User: What surface does this nanobody cover on its target, the NAD/NADP transhydrogenase alpha subunit-like protein from Azospirillum?

Target: MKTFILSDDAMGRPSAVLPAPTTTFTIVLSPGQAKMAPVPTGARVVLFSASAPFWARIGETAAVPTADVLDGNGPEANPVARALEGASLIGLAAASACAVSLSFYR

Starting nanobody: QVQLVESGGGLVQAGGSLRLSCAASGRTSGILLMGWFRQAPGKEREFVAAIQGSDGSTYYADSVKGRFTISRDNAKNTVYLQMNSLKPEDTAVYYCAAVRDDYRGGRSNGSYYWGQGTQVTVSS

Predicted complex (target, then binder):
Amino acid sequence: MKTFILSDDAMGRPSAVLPAPTTTFTIVLSPGQAKMAPVPTGARVVLFSASAPFWARIGETAAVPTADVLDGNGPEANPVARALEGASLIGLAAASACAVSLSFYR
Amino acid sequence: QVQLVESGGGLVQAGGSLRLSCAASGRTSGILLMGWFRQAPGKEREFVAAIQGSDGSTYYADSVKGRFTISRDNAKNTVYLQMNSLKPEDTAVYYCAAVRDDYRGGRSNGSYYWGQGTQVTVSS
């Protein structure tokens, strides 16, 4: 698992990019399906990428919302990057067929 | 609302095998995930293996891939962890975990359940 630190450029200076991940999970969701993804040991950051829109919650289950969720516990639509803060699981859900790529860093 | 009971732990020599079992009882409908975590003394609890309730997809930590196999018997609401080629580094308390989906009214309201743990000790 790579560390969440910017890669150096050709001059040895910090760049605007992360190194390519070596710890990646793919979760395939059927329409309306919810799944839980495990967080690998030592991971502190997750990056998301997906083939279609999805909903996520760090440390909790996720579902495709069908009504207003105003209790502060709503899922995030299409998060890009999140600190894991000790979470062991990530909830994922999608309304349509969706493959979600999860990239983990220290 | 869900009780998890682990069994199958014990003392084994390096290179040996053990099979852990986790039986779920109570409100077992709606379980999204069952799996195994482990914790060695002075270390964080770490993910080992899991199986999705929806389609039976399996996941493994890199440290156990090719050596451990998770499986499920749906008729018994039981998951198994077959642990082969055991190493001293695998010594830990192994916890069964389940996540149940209590989804209602357009929101997720999951519940997490943990077993009491079973000791696995791998001697050199």
């Amino acid at each position: 698992m790579k560390t969440f630190i910017l890669s150096d450029d050709a001059m040895g200076r910090p760049s605007a990019v992360l190194p390519a991940p070596t710890t990646t999970f793919t979760i395939v969701l059927s329409p309306g399906q919810a799944k839980m993804a495990p967080v690998p040991t030592g991971a502190r950051v997750v990056l998301f990428s997906a083939s279609a829109p999805f909903w996520a919650r760090i440390g909790e289950t996720a579902a495709v919302p069908t009504a207003d969720v105003l209790d502060g516990n709503g899922p995030e639509a299409n998060p890009v990057a999140r600190a894991l803060e000790g979470a062991s699981l990530i909830g994922l859900a999608a309304a349509s067929a969706c493959a979600v790529s999860l990239s983990f860093y220290r | 609302q869900v009780q998890l009971v682990e069994s199958g732990g014990g003392l084994v020599q390096a290179g040996g095998s053990l099979r852990l079992s986790c039986a779920a009882s109570g409100r077992t409908s709606g379980i999204l995930l069952m799996g195994w975590f482990r914790q060695a003394p002075g270390k964080e609890r770490e993910f080992v293996a899991a199986i999705q309730g929806s389609d039976g997809s399996t996941y493994y930590a890199d440290s156990v891939k090719g050596r451990f196999t998770i499986s499920r018997d749906n008729a018994k609401n039981t998951v198994y962890l077959q642990m082969n080629s055991l190493k001293p580094e695998d010594t830990a308390v192994y916890y069964c975990a389940a996540v149940r989906d209590d989804y209602r009214g357009g929101r997720s309201n999951g519940s997490y359940y943990w077993g009491q743990g079973t000791q696995v000790t791998v001697s050199s």

Expert: It covers a strand bearing the target's Lys35, Met36 and Pro38, plus nearby Leu89 and a loop around Thr61. Numbering is sequential along each chain, not by an antibody scheme. All structures and outcomes here come from computation rather than experiment. Each mutant is compared with the template, the best design so far.

User: What about the binder's Ser57 to Ala and Ser108 to Asn? Ser57 grazes target Lys35; Ser108, in CDR3, hydrogen-bonds to target Arg57 and Thr61 and rests against Ala62.

Expert: The mutant comes out level in the prediction, so the template stays. Ala57 has no lasting contact and Asn108 only leans on Thr61, suggesting those hydrogen bonds are dispensable here.

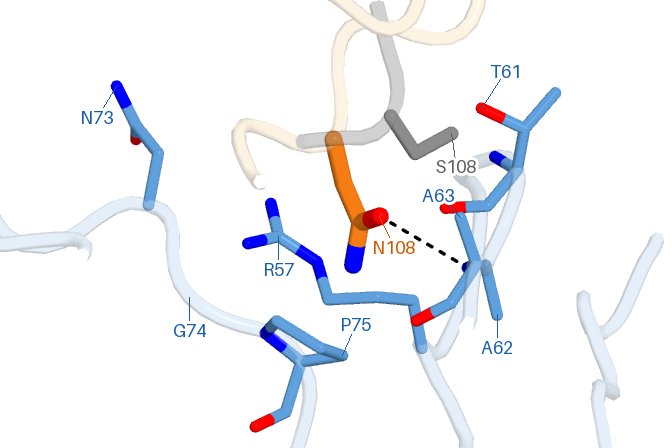
Ser108 to Asn near Arg57 and Thr61, with the old side chain gray, the new one orange and target residues blue. Each close-up shows one of several predicted models, with close polar atoms joined by dashes; the text counts only contacts that most of the models share.

User: Leu32 to Val and Tyr103 to Asp? Leu32, in CDR1, touches target Met36 and Thr61; Tyr103 touches Ala63 and hydrogen-bonds to Thr66 and the Val64 backbone.

Expert: This pair comes out behind in the prediction, with no reliable placement. Both side chains shrink, possibly costing surface contact.

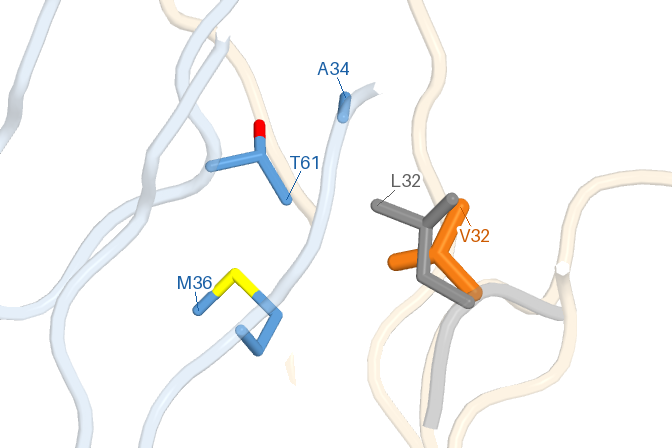
Leu32 to Val beside target Met36 and Thr61.

User: Asp101 to Gln and Arg107 to Phe, in CDR3? Asp101 brushes target Thr61; Arg107 touches Val69 and salt-bridges to Asp71.

Expert: The mutant comes out ahead in the prediction and becomes the template. Gln101 hydrogen-bonds to the target's Ala62 backbone, and Phe107 nestles among Arg57, Ala62, Ala63, Val69, Asn73 and Pro75. Burying a ring may outweigh the lost salt bridge, though neither mutation is isolated.

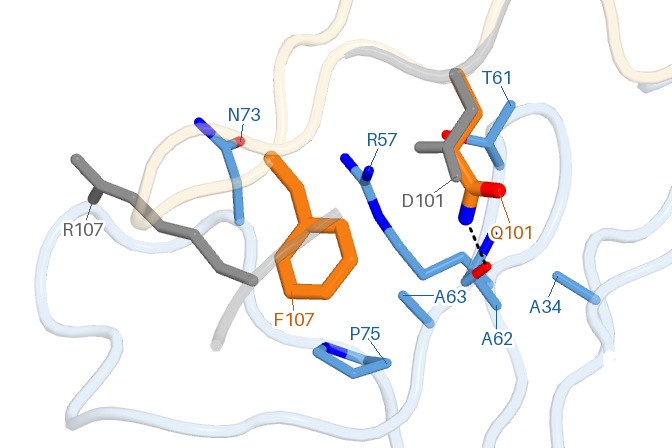
Arg107 to Phe and Asp101 to Gln near target Ala62 and Pro75, with the old binder overlaid on the new pose.

User: Gln52 to Glu, Ser108 to Pro and Gly110 to Val? Gln52, in CDR2, lies against target Lys35 and hydrogen-bonds to the Met36 backbone; Ser108 now just skims Arg57, and Gly110 skims Glu60.

Expert: They come out far behind in the prediction. Without a dependable pose, no single cause is evident.

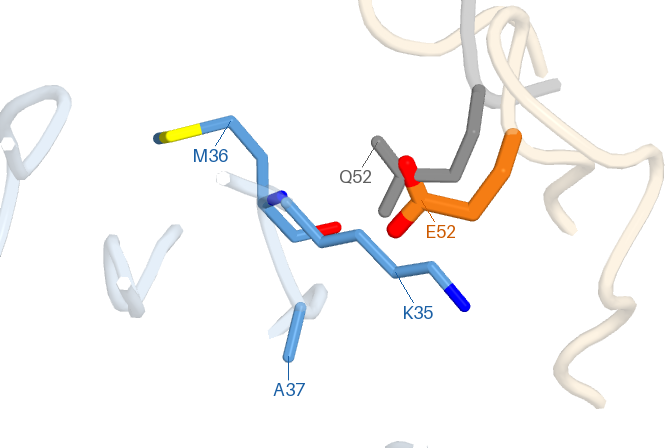
Gln52 to Glu beside target Lys35 and Met36.

User: Just Ser108 to Pro and Gly110 to Val, replacing those light contacts?

Expert: That also comes out far behind in the prediction, its pose uncertain, so the drop doesn't require Glu52. Either mutation could restrict how CDR3 bends.

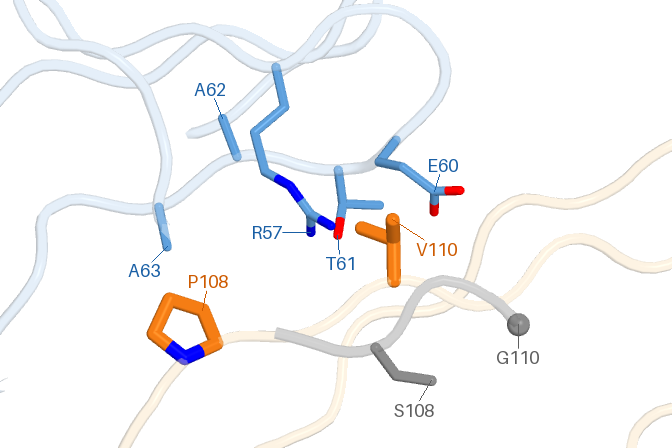
Gly110 to Val and Ser108 to Pro on the earlier pose, near target Arg57 and Glu60.

User: Gln52 to Glu and Ser108 to Pro with Val99 to Ile? Val99 lightly touches target Met36, Thr61 and Leu89.

Expert: In the prediction it comes out far behind, again without a trustworthy pose. Pro108 is the recurring mutation.

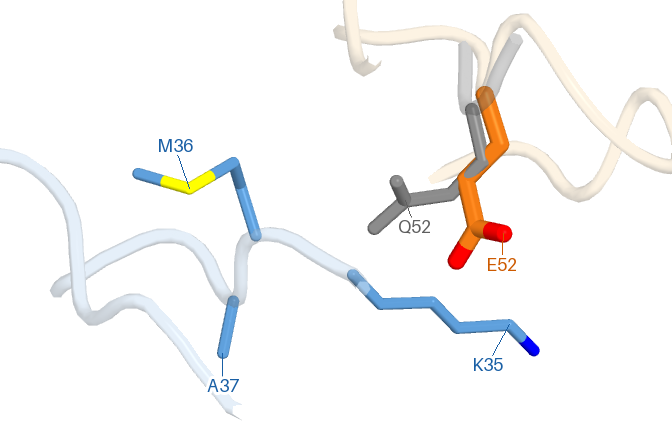
Gln52 to Glu on the earlier pose, beside target Lys35 and Met36.

User: Ser108 to Pro with Tyr112 to Lys? Tyr112, in CDR3, covers target Gly59 and Leu89 and hydrogen-bonds to the Gly59 backbone.

Expert: This comes out well behind in the prediction. Lys112 keeps the hydrogen bond and the Leu89 contact, while Pro108 meets target Ala63. Proline stiffens the backbone and lacks an amide hydrogen, which may distort the loop.

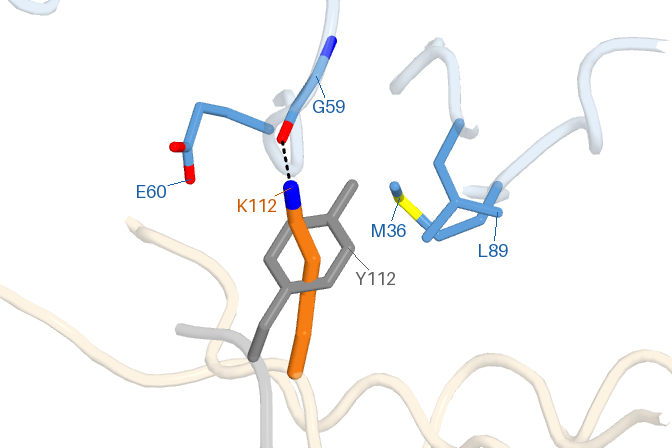
Tyr112 to Lys near target Gly59 and Leu89.

User: Gln52 to Glu, Gly110 to Val and Tyr112 to Lys together, at those same contacts?

Expert: The trio comes out ahead in the prediction and is the new template. The binder shifts: Glu52 retains glutamine's contacts, Val110's backbone hydrogen-bonds to target Glu60, and Lys112 hydrogen-bonds to Ser88. Binder Tyr59 also reaches target Phe25. Glutamate plausibly complements Lys35's positive charge, but credit belongs to the set. The result further implicates Pro108 in the earlier losses.

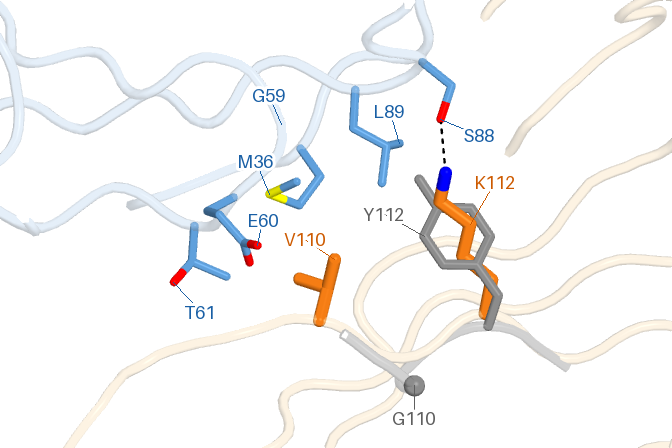
Tyr112 to Lys and Gly110 to Val near target Glu60 and Ser88, with the old binder overlaid on the new pose.

User: Asn109 to Ser and Val110 to Gly? Both currently contact target Glu60.

Expert: The prediction has this mutant coming out far behind. Ser109 grazes target Thr61, Gly110's backbone bonds to Thr61 instead of Glu60, and Lys112 loses Ser88. Glycine may leave the loop too flexible.

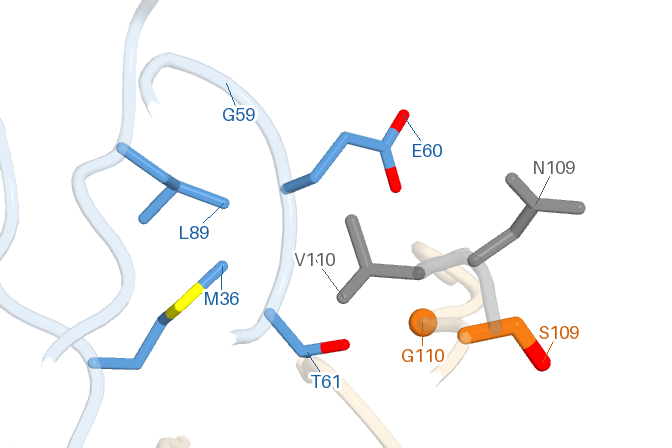
Val110 to Gly and Asn109 to Ser near target Glu60 and Thr61.

User: Glu52 to Asn, at target Lys35 and Met36, with Val110 to Gly, at Glu60?

Expert: They come out behind in the prediction by a wide margin. Asn52 preserves the local contacts, but Gly110 hardly reaches Glu60, the pose moves, and binder Tyr59 leaves target Phe25 and Ala37. The lost charge, the lost valine or both could be responsible.

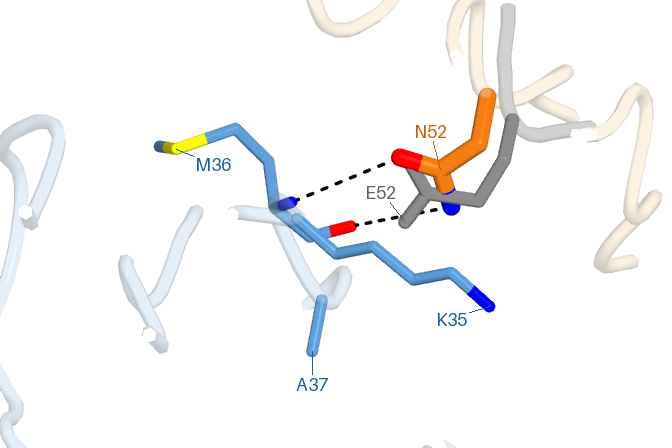
Glu52 to Asn beside target Lys35 and Met36.

User: Ser54 to Thr and Ser108 to Asn? Ser54 skims target Gln33 and Lys35; Ser108 again hydrogen-bonds to Arg57 and Thr61.

Expert: This mutant comes out behind in the prediction. Thr54 still grazes Gln33, and Asn108 bonds to both partners through its backbone, so the contacts offer little explanation.

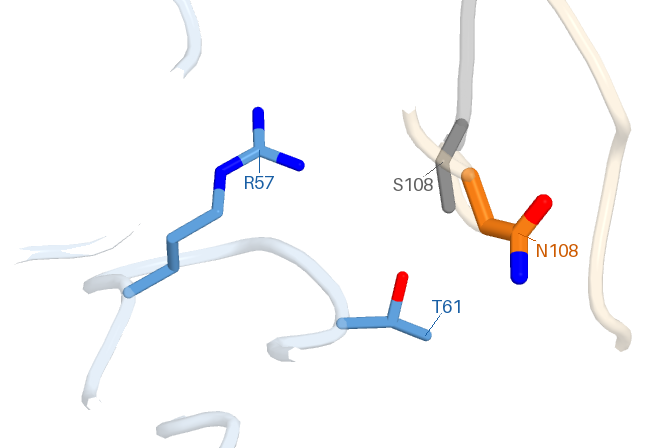
Ser108 to Asn near target Arg57 and Thr61.

User: Ala50 to Thr, where alanine brushes target Pro38, and Ser108 to Gln, at Arg57 and Thr61?

Expert: It comes out a long way behind in the prediction, with no convincing pose. Either larger side chain might crowd the interface.

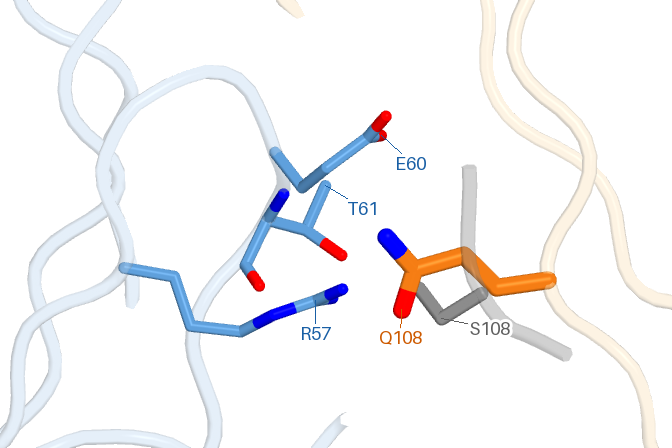
Ser108 to Gln on the earlier pose, near target Arg57 and Thr61.

User: Leu33 to Ala and Tyr59 to Ser? Leu33 rests on target Pro38; Tyr59, in CDR2, spans Phe25, Ile27, Ala37 and Pro38.

Expert: These come out far behind in the prediction, and placement is unreliable. Small side chains probably leave that hydrophobic patch uncovered.

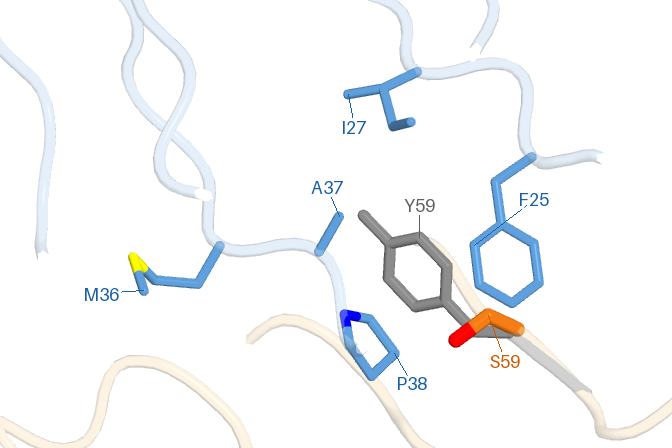
Tyr59 to Ser on the earlier pose, near target Phe25, Ile27 and Pro38.

User: Gly53 to Ala and Asn109 to Lys? Gly53 has no stable contact; Asn109 leans on target Glu60.

Expert: The pair comes out ahead in the prediction and is carried forward as the template. Ala53 makes no lasting contact and Lys109 only brushes Glu60, so contacts don't explain the gain. Alanine might steady CDR2, or lysine might feel Glu60's negative charge.

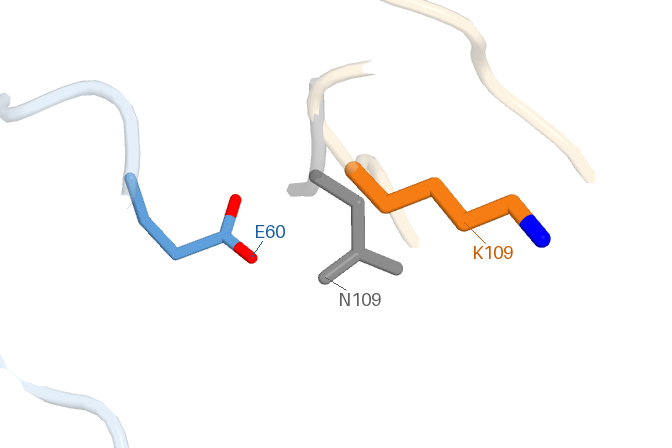
Asn109 to Lys beside target Glu60.

User: Tyr59 to Gly, on the target's hydrophobic patch, and Ser108 to Tyr, where serine now grazes Thr61?

Expert: In the prediction, this comes out far behind, lacking a credible pose. Removing the ring at 59 likely sacrifices packing, although bulk at 108 could also interfere.

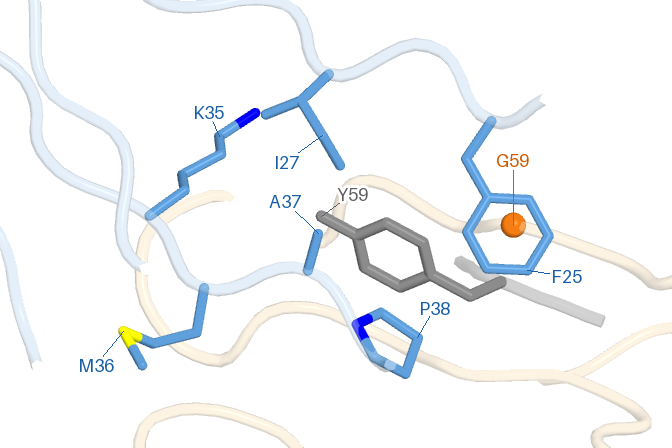
Tyr59 to Gly near target Phe25, Ile27 and Pro38.

User: Glu52 to Gln and Val110 to Gly? They sit against target Lys35 and Glu60, respectively.

Expert: The reversal comes out far behind in the prediction. Gln52 keeps its contacts, but Gly110 bonds to target Thr61 and the binder shifts. Its Asp55, Ser57 and Tyr59 lose target Gln33, Lys35 and Phe25, respectively, suggesting the replaced pair helps position CDR2.

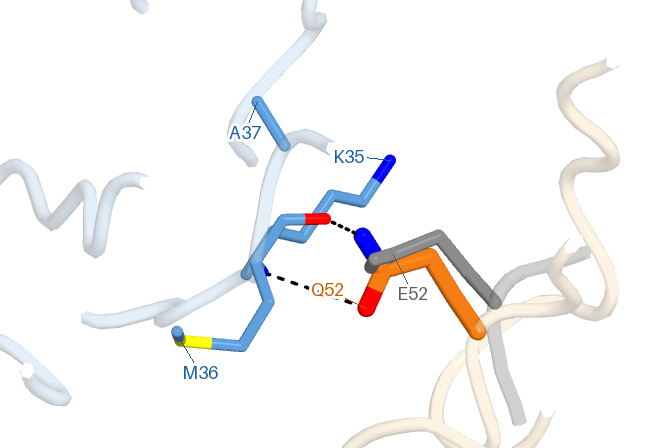
Glu52 to Gln beside target Lys35 and Met36.

User: Glu52 to Gln and Val110 to Gly plus Lys112 to Tyr, where lysine bonds to target Ser88?

Expert: This too comes out far behind in the prediction. Tyr112 regains target Gly59 and Leu89, and Gly110 bonds to Glu60 and Thr61, yet the pose shifts and Tyr59 loses Phe25 and Ala37. The CDR3 contacts apparently don't compensate.

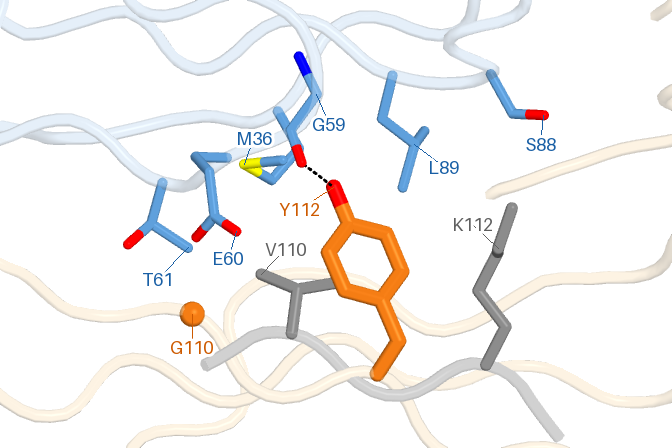
Lys112 to Tyr and Val110 to Gly near target Glu60, Ser88 and Leu89.

User: Asp55 to Ile with Lys112 to Tyr? Asp55 hydrogen-bonds to target Gln33 and salt-bridges to Lys35; Lys112 holds Ser88.

Expert: The mutant comes out well behind in the prediction, with its pose unresolved. Isoleucine cannot make aspartate's polar contacts, a plausible cause, though Tyr112 may contribute.

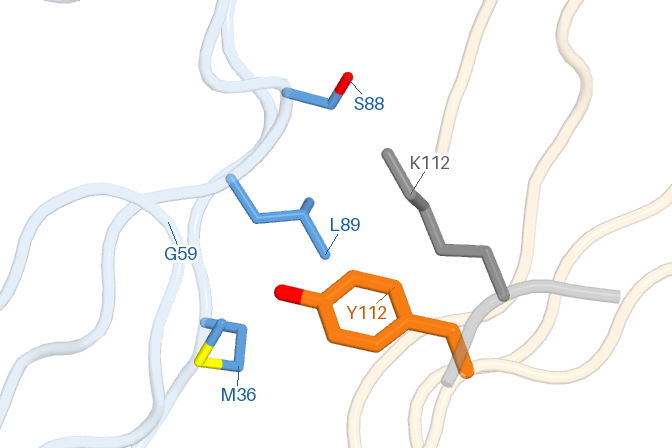
Lys112 to Tyr near target Ser88 and Leu89.

User: Leu33 to Lys, Ser54 to Arg and Tyr59 to Trp? Leu33 and Tyr59 share target Pro38; Ser54 skims Gln33.

Expert: Together they come out far behind in the prediction, with no dependable placement. Lysine would bring charge to a nonpolar surface, arginine could repel target Lys35, and tryptophan may not fit.

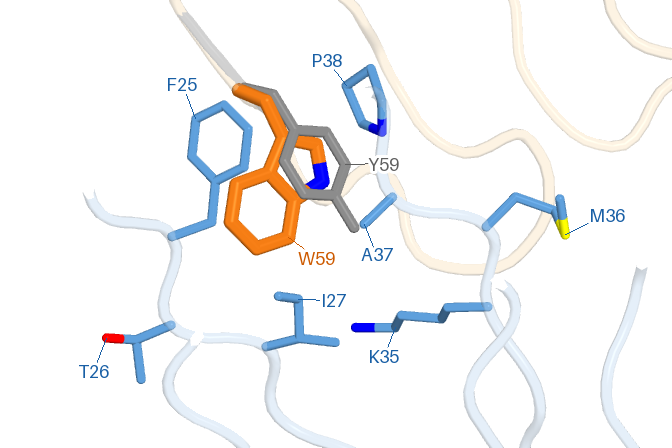
Tyr59 to Trp on the earlier pose, near target Phe25, Ile27 and Pro38.

User: Which design is best overall?

Expert: The template carrying Glu52, Ala53, Gln101, Phe107, Lys109, Val110 and Lys112 comes out far ahead of the start in the prediction, with a confidently modelled interface.

Final nanobody: QVQLVESGGGLVQAGGSLRLSCAASGRTSGILLMGWFRQAPGKEREFVAAIEASDGSTYYADSVKGRFTISRDNAKNTVYLQMNSLKPEDTAVYYCAAVRQDYRGGFSKVSKYWGQGTQVTVSS

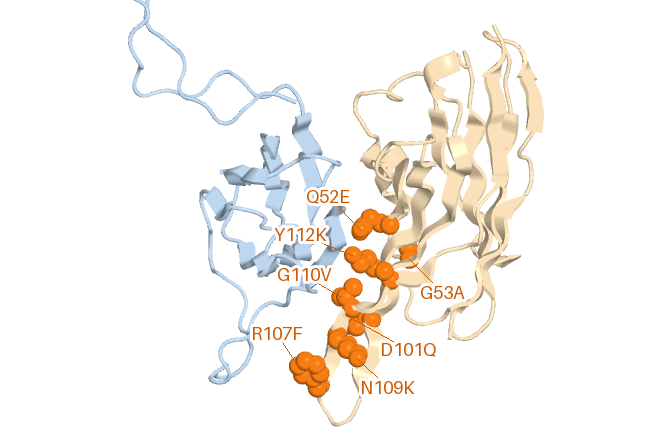
The final complex, with the target pale blue, the binder pale orange and side chains that differ from the start as orange spheres.

User: What does this target want from a binder?

Expert: The predictions favor hydrophobic cover along its exposed strand: binder Tyr59 over target Phe25, Ile27, Ala37 and Pro38, Leu33 and framework Phe47 on Pro38, and Leu32 on Met36. Around target Lys35, they favor acidic or polar partners: Glu52, Asp55 and Ser57. In CDR3, they favor Val99 on target Leu89, Gln101 on Thr61, Val110 at Glu60 and Lys112 reaching Ser88. Phe107 and Lys109 belong to improved mutants but are not among the main final contacts.

They disfavor proline or bulky residues at binder position 108, glycine at 110 in the shifted pose, and replacing Leu33, Asp55 or Tyr59. Because mutations always come in groups, each single-position preference remains an inference.